User: The target is the bacterial endoribonuclease YbeY.

Target sequence: MLALDLQLAIEADNLPSQADFERWVSTALTALSQPDKAELTIRITSNDEVQQLNRDYRGKDKPTNVLSFPFEPYEALMAYAGDAAELNLLGDIIIAHDVIVSEAQAQNKPVINHYAHMTLHGVLHLLGYDHIEDDEAQAMEALETQMLAGLGIADPYRVV

Starting minibinder: MKKKNKIGGVLIEYQIRKFIEKLDDDDDDLDDDEILEKAAEKFLKNKRVKRYIKKRGLSSFLDYLRELIEER

The two are predicted to dock like this:
Amino acid sequence: MLALDLQLAIEADNLPSQADFERWVSTALTALSQPDKAELTIRITSNDEVQQLNRDYRGKDKPTNVLSFPFEPYEALMAYAGDAAELNLLGDIIIAHDVIVSEAQAQNKPVINHYAHMTLHGVLHLLGYDHIEDDEAQAMEALETQMLAGLGIADPYRVV
Amino acid sequence: MKKKNKIGGVLIEYQIRKFIEKLDDDDDDLDDDEILEKAAEKFLKNKRVKRYIKKRGLSSFLDYLRELIEER
Repeated sequence: MLALDLQLAIEADNLPSQADFERWVSTALTALSQPDKAELTIRITSNDEVQQLNRDYRGKDKPTNVLSFPFEPYEALMAYAGDAAELNLLGDIIIAHDVIVSEAQAQNKPVINHYAHMTLHGVLHLLGYDHIEDDEAQAMEALETQMLAGLGIADPYRVV
Repeated sequence: MKKKNKIGGVLIEYQIRKFIEKLDDDDDDLDDDEILEKAAEKFLKNKRVKRYIKKRGLSSFLDYLRELIEER
């Protein structure tokens, strides 16, 4: 069972619902054969807050659309096989709402679809996927495209 | 450089730090014990804090808050 803590730090008319985020996250976890018991936080917030987090915790003083912070166990004791098998503490995803809206408008796509893509992107990062190397980026993009197709959403990486 | 995330989550630690910072900005007269009391009252309801307390105890959480207050 997915335990999603949705934090809305801004007010807007076009925010996805709790159910939307749960569906997207569950799609990703199922596609990657992740444990049923999972927990994460998704915070939808301002550009300024995302920039502060990026600066203070990543050393990059610039805005971005999504930040993912994997959960870090605070003692080796949390890594016991029995407890680890029952606890899938993914971490935190922080989304800059205005960046998502701006990117969706620039790309002529529905805001809800861009949120779905960025949420899947964030979940993959929480699970250790990265896109620094070309091979990693291609693998990550392929997974995102597959998951989005299962949600009925067009391939975001198709060049037109 | 050094990860300072004893509670296991970046977001909750950031939120606690911002709350402490706002208390200082809003009321210059608060001492460290008053700040600690207000932060504890605010964050004891938080799910990640409750999980930490269940595992590590209330004393450990209060010590963690004292560290964050001292670091401000």

All structures and binding outcomes here are computed, not measured.

In the binder, Leu11 rests against target Thr41, Arg43 and Asp92, its backbone hydrogen-bonding to Asp92, while Arg51 forms a salt bridge with target Glu39. Will Leu11Ser with Arg51Tyr let the binder engage the target more strongly?

Expert: No, far less strongly by prediction, and no reliable binding arrangement emerges. Losing leucine's bulk or arginine's charge could be responsible.

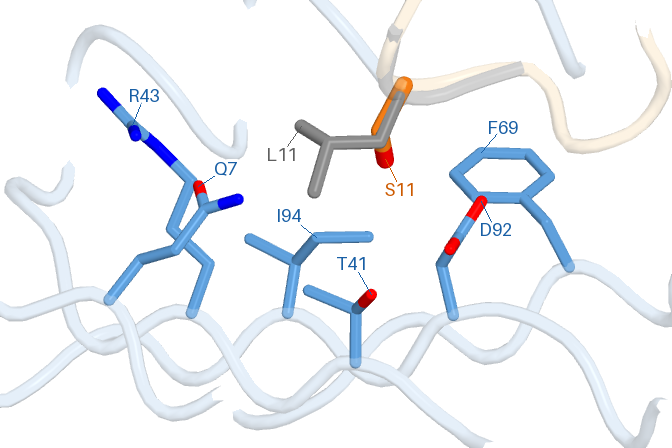
Leu11Ser overlaid on the earlier pose near target Thr41, Arg43 and Asp92, with the old side chain gray, the new orange and target residues blue. The close-ups each come from a single predicted structure, whose polar contacts are dashed; the text follows the consensus of the predictions, so the two can differ.

User: Binder Val10 touches target Tyr57 and Phe69. Binder Arg48 pairs with target Glu39 and Asp92 and hydrogen-bonds to Thr41 and Gly91. How's binding affected by Val10Trp with Arg48Lys?

Expert: Negatively, in the prediction. Tryptophan keeps valine's partners, lysine keeps only Thr41 and Asp92, and binder Leu11 loses its backbone bond. Either mutation could be the cause.

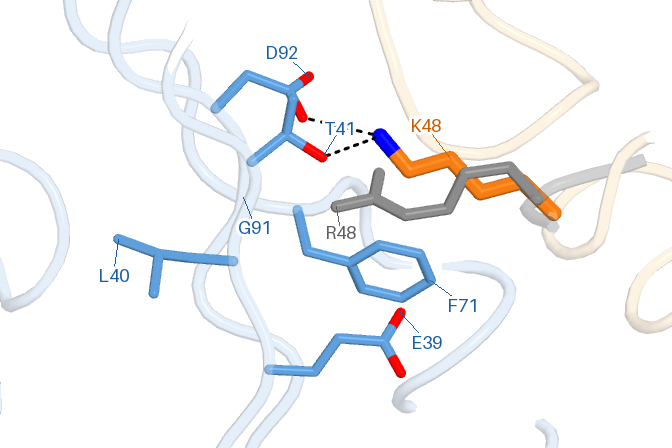
Arg48Lys near target Glu39, Thr41 and Asp92.

User: Tyr14, in the binder's first helix, lies against target Glu49, Gln52, Leu53 and Tyr57, hydrogen-bonding to Gln52. Does Tyr14Arg hurt binding?

Expert: Yes, it hurts predicted binding badly, leaving no dependable pose. This helical patch probably suits a ring better than a flexible, charged chain.

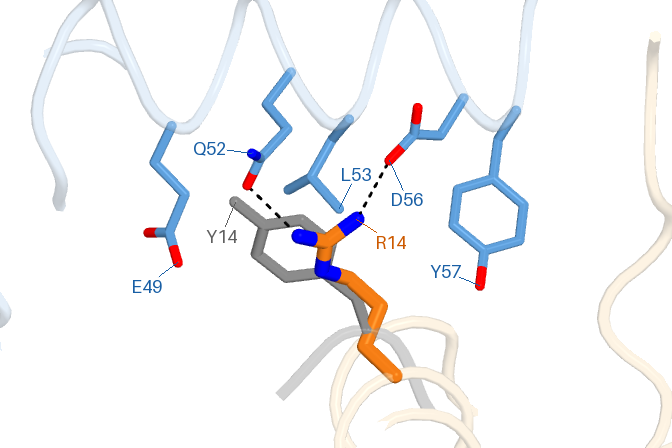
Tyr14Arg near target Gln52, Leu53 and Tyr57.

User: Identify the impact of Arg48Ala, which removes the third-helix arginine bridging target Glu39 and Asp92.

Expert: Predicted binding strength is essentially unaffected. Alanine makes no lasting contact, and binder Lys47 loses its salt bridge to target Glu39, suggesting these charge pairs add little overall. The starting design remains the running best.

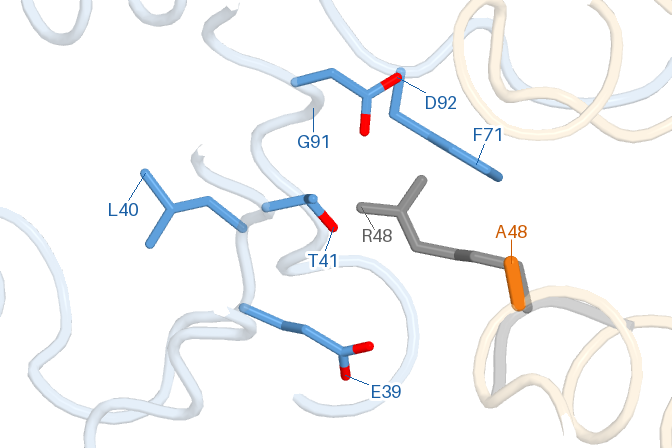
Arg48Ala near target Glu39, Thr41 and Asp92.

User: At those same two sites, will Tyr14Phe with Arg48Gln let the binder engage more strongly?

Expert: Yes, more strongly as modelled, making this the running best. Phenylalanine keeps the ring's packing without the Gln52 hydrogen bond, and glutamine only grazes target Thr41 and Asp92. Binder Lys55 gains target Tyr74 and a salt bridge to Asp83. That may help, but neither mutation can be credited alone.

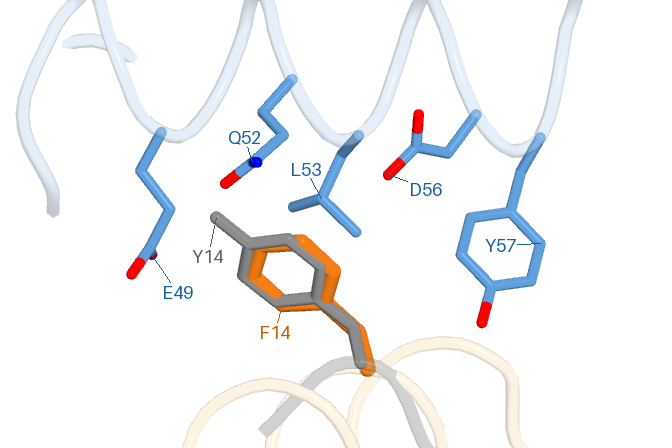
Tyr14Phe near target Glu49, Gln52, Leu53 and Tyr57.

User: Binder Lys3, in the opening loop, and Glu21, in the first helix, have no stable target contacts here. How's binding affected by Lys3Pro with Glu21Lys?

Expert: Negatively, the prediction says. Neither new residue engages, but the binder repositions, losing among other contacts the backbone hydrogen bond between its Gly8 and target Glu72. The effect seems indirect.

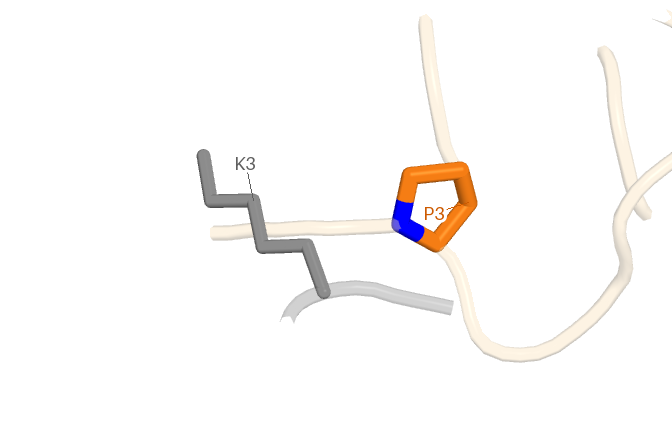
Lys3Pro, with the old binder overlaid on the new pose.

User: Arg56, in the binder's third helix, leans on target Tyr74 and Ala76. Does Arg56Ala hurt binding?

Expert: No, it is predicted to help, and it joins the running best. Alanine just brushes Ala76, while binder Lys55 leaves target Tyr74 to settle against Ala76, Leu77 and Asp83. The smaller side chain may give its neighbor room.

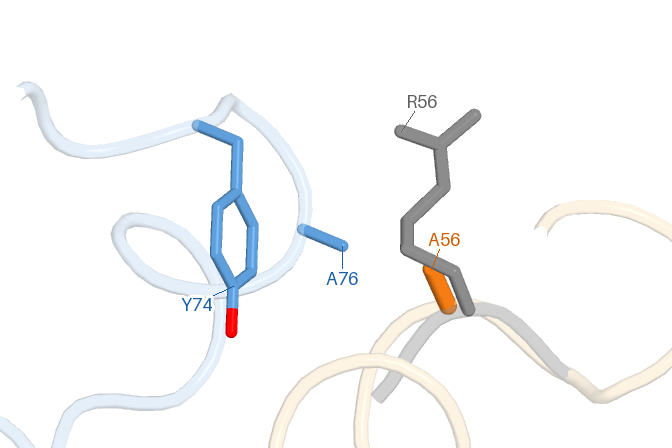
Arg56Ala near target Tyr74 and Ala76.

User: Binder Asn5, in the loop, grazes target Glu72, and fourth-helix Leu62 has no lasting target contact. Identify the impact of Asn5Val with Leu62Lys.

Expert: Predicted binding strength decreases. Neither replacement holds the target, and binder Gly8, Arg51 and Tyr52 lose contacts. A disturbed loop or helix packing could explain it.

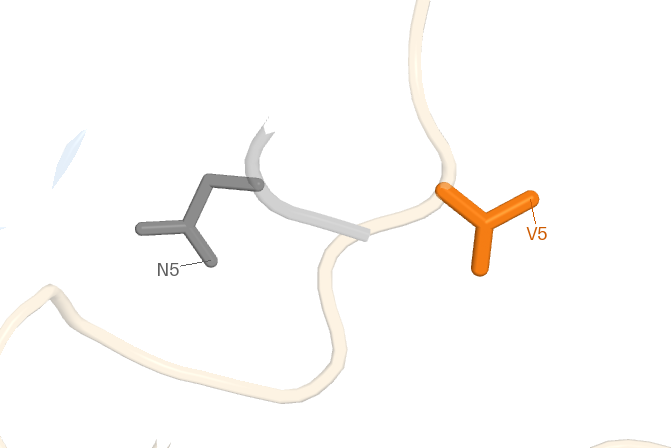
Asn5Val, with the old binder overlaid on the new pose.

User: Binder Gly8 bonds backbone to backbone with target Glu72. Will Gly8Ala strengthen engagement?

Expert: No, predicted engagement is far weaker. That bond disappears, as does the one from binder Val10's backbone to target Asp92. The loop may need a shape that glycine adopts more easily.

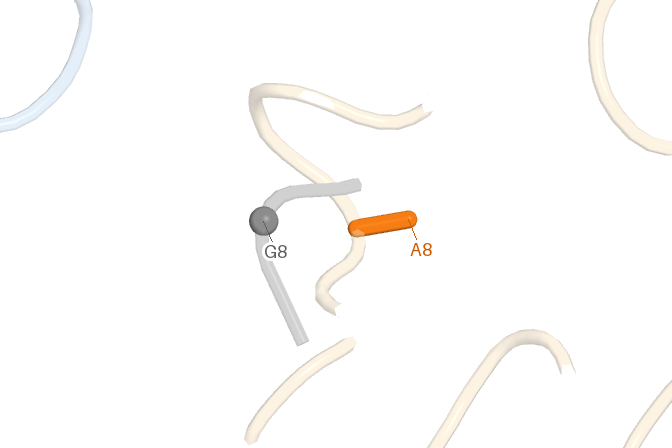
Gly8Ala, with the old binder overlaid on the new pose.

User: Binder Phe14 covers target Glu49, Gln52, Leu53 and Tyr57. How's binding affected by Phe14Val?

Expert: Very negatively, as computed. Valine scarcely reaches Leu53 and Tyr57, and binder Gln15 and Lys18 lose hydrogen bonds to target Gln7 and Gln52. Hydrophobicity without the ring's reach seems insufficient.

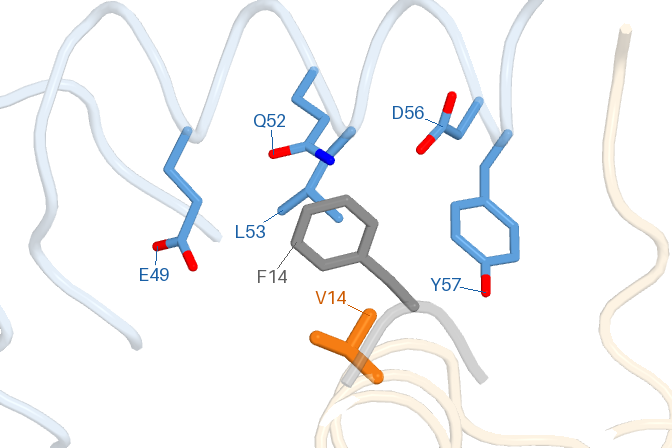
Phe14Val near target Leu53 and Tyr57.

User: Glu13, in the binder's first helix, hydrogen-bonds to target Tyr57. Does Glu13Pro hurt binding?

Expert: Yes, predicted binding suffers greatly, with no credible placement on the target. Proline cannot make that side-chain bond and probably distorts the helix.

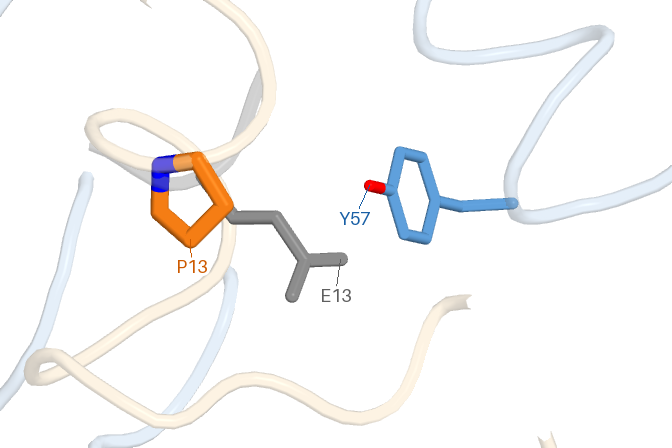
Glu13Pro near target Tyr57.

User: The binder's loop residue Gly9 skims target Phe71 and Asp92, while its fourth-helix Glu71 has no stable target contact. Identify the impact of Gly9Ser with Glu71Asp.

Expert: Predicted binding strength increases, and both mutations carry forward. Serine hydrogen-bonds to target Asp92 and binder Gln48 to target Thr41, although binder Val10's backbone bond and some packing are lost. A hydroxyl suits a carboxylate partner, but serine's contribution isn't isolated.

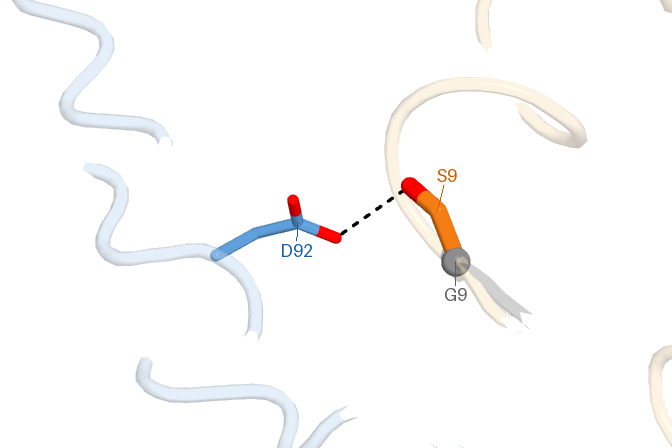
Gly9Ser near target Asp92.

User: Binder Phe14 still covers the patch around target Leu53, and third-helix Tyr52 lies against target Tyr74. Will Phe14Tyr with Tyr52Arg let the binder engage more strongly?

Expert: No, far less strongly in the model. Tyr14 regains its bond to target Gln52, and Arg52 pairs with target Glu39 instead of meeting Tyr74. The binder moves, losing its Gly8 and Glu13 hydrogen bonds. The starting design accommodates Tyr14, so Tyr52Arg is the likelier cause, though unproven.

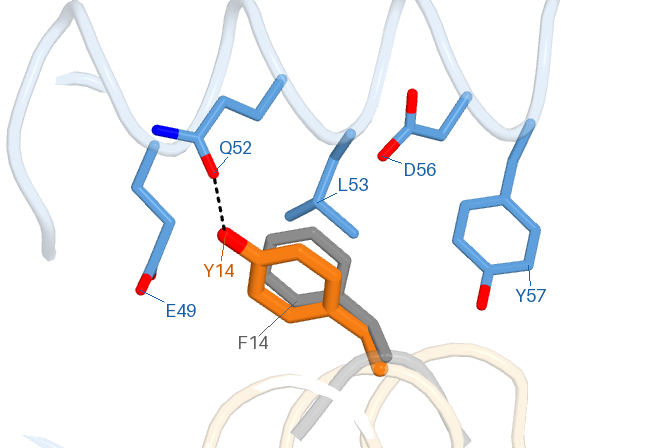
Phe14Tyr near target Gln52, Leu53 and Tyr57.

User: Binder Ile7, in the loop, lightly contacts target Phe71 and Tyr74, and binder Glu13 bonds to target Tyr57. How's binding affected by Ile7Tyr with Glu13Met?

Expert: Very negatively, by prediction. Tyrosine adds no closer packing, methionine only brushes Tyr57, and binder Gln48 loses its bond to target Thr41. Losing glutamate's hydrogen bond may matter, as may the bulkier loop residue.

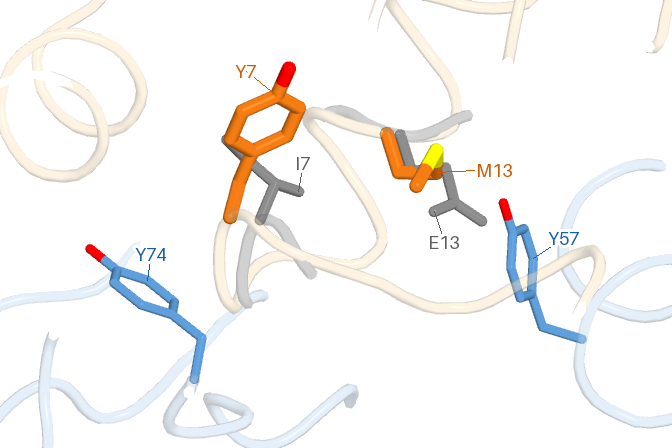
Ile7Tyr and Glu13Met near target Tyr57 and Tyr74.

User: Binder Gln48 hydrogen-bonds to target Thr41. Does Gln48Ser hurt binding?

Expert: Yes, it hurts predicted binding. Serine loses that bond and merely grazes target Glu39. It may be too short, but alanine costs essentially nothing in the starting design, so the contacts don't fully explain this.

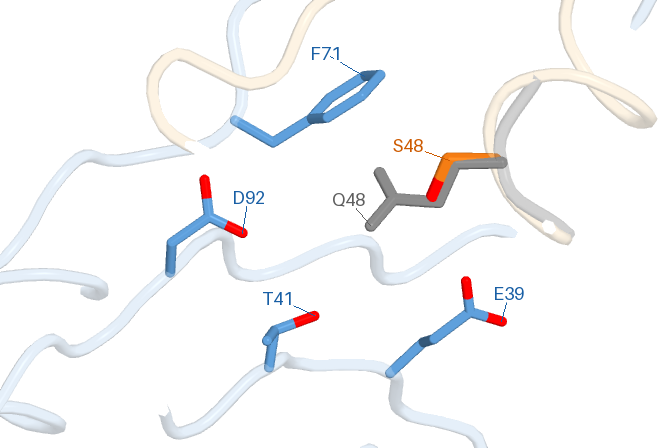
Gln48Ser near target Glu39 and Thr41.

User: Binder Tyr52 rests on target Tyr74. Identify the impact of Tyr52Phe.

Expert: Predicted binding strength is about the same, so the running best stands. Phenylalanine keeps the contact, suggesting the hydroxyl is dispensable.

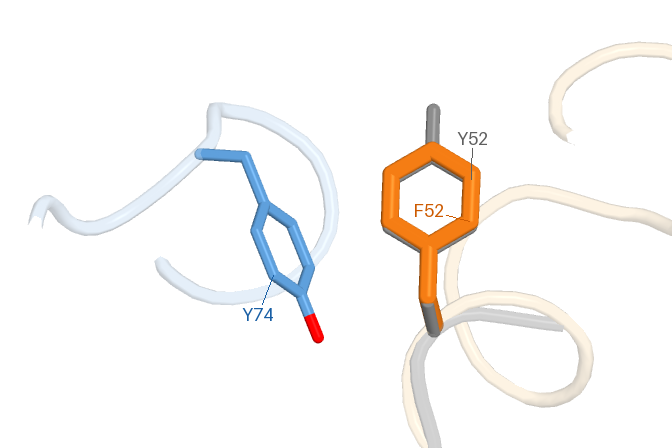
Tyr52Phe near target Tyr74.

User: Which design is best overall?

Expert: The one carrying Gly9Ser, Tyr14Phe, Arg48Gln, Arg56Ala and Glu71Asp. It is predicted to bind far better than the start, with a confidently modelled interface.

Final sequence: MKKKNKIGSVLIEFQIRKFIEKLDDDDDDLDDDEILEKAAEKFLKNKQVKRYIKKAGLSSFLDYLRELIEDR

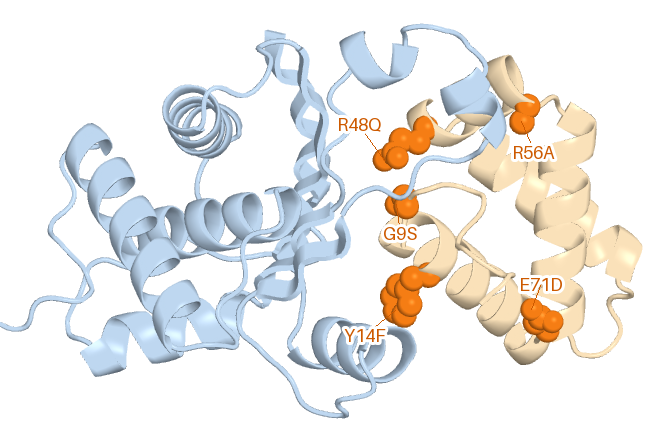
The final complex, with the target pale blue, the binder pale orange and side chains that differ from the start as orange spheres.

User: What does this target want from a binder?

Expert: The predictions favor an aromatic ring at binder position 14 against target Glu49, Gln52, Leu53 and Tyr57, and glycine at 8 for backbone pairing with target Glu72. They also favor alanine over arginine at 56, beside a Lys55 that reaches target Asp83, and glutamine over serine at 48, facing target Thr41.

With less direct evidence, they favor serine at 9 for target Asp92, valine and leucine packing at 10 and 11, glutamate at 13 for target Tyr57, and an aromatic at 52 for target Tyr74.

They argue against arginine or valine at 14, alanine at 8 and proline at 13. Salt bridges alone are a poor guide, and even residues with little target contact cannot be assumed free to change.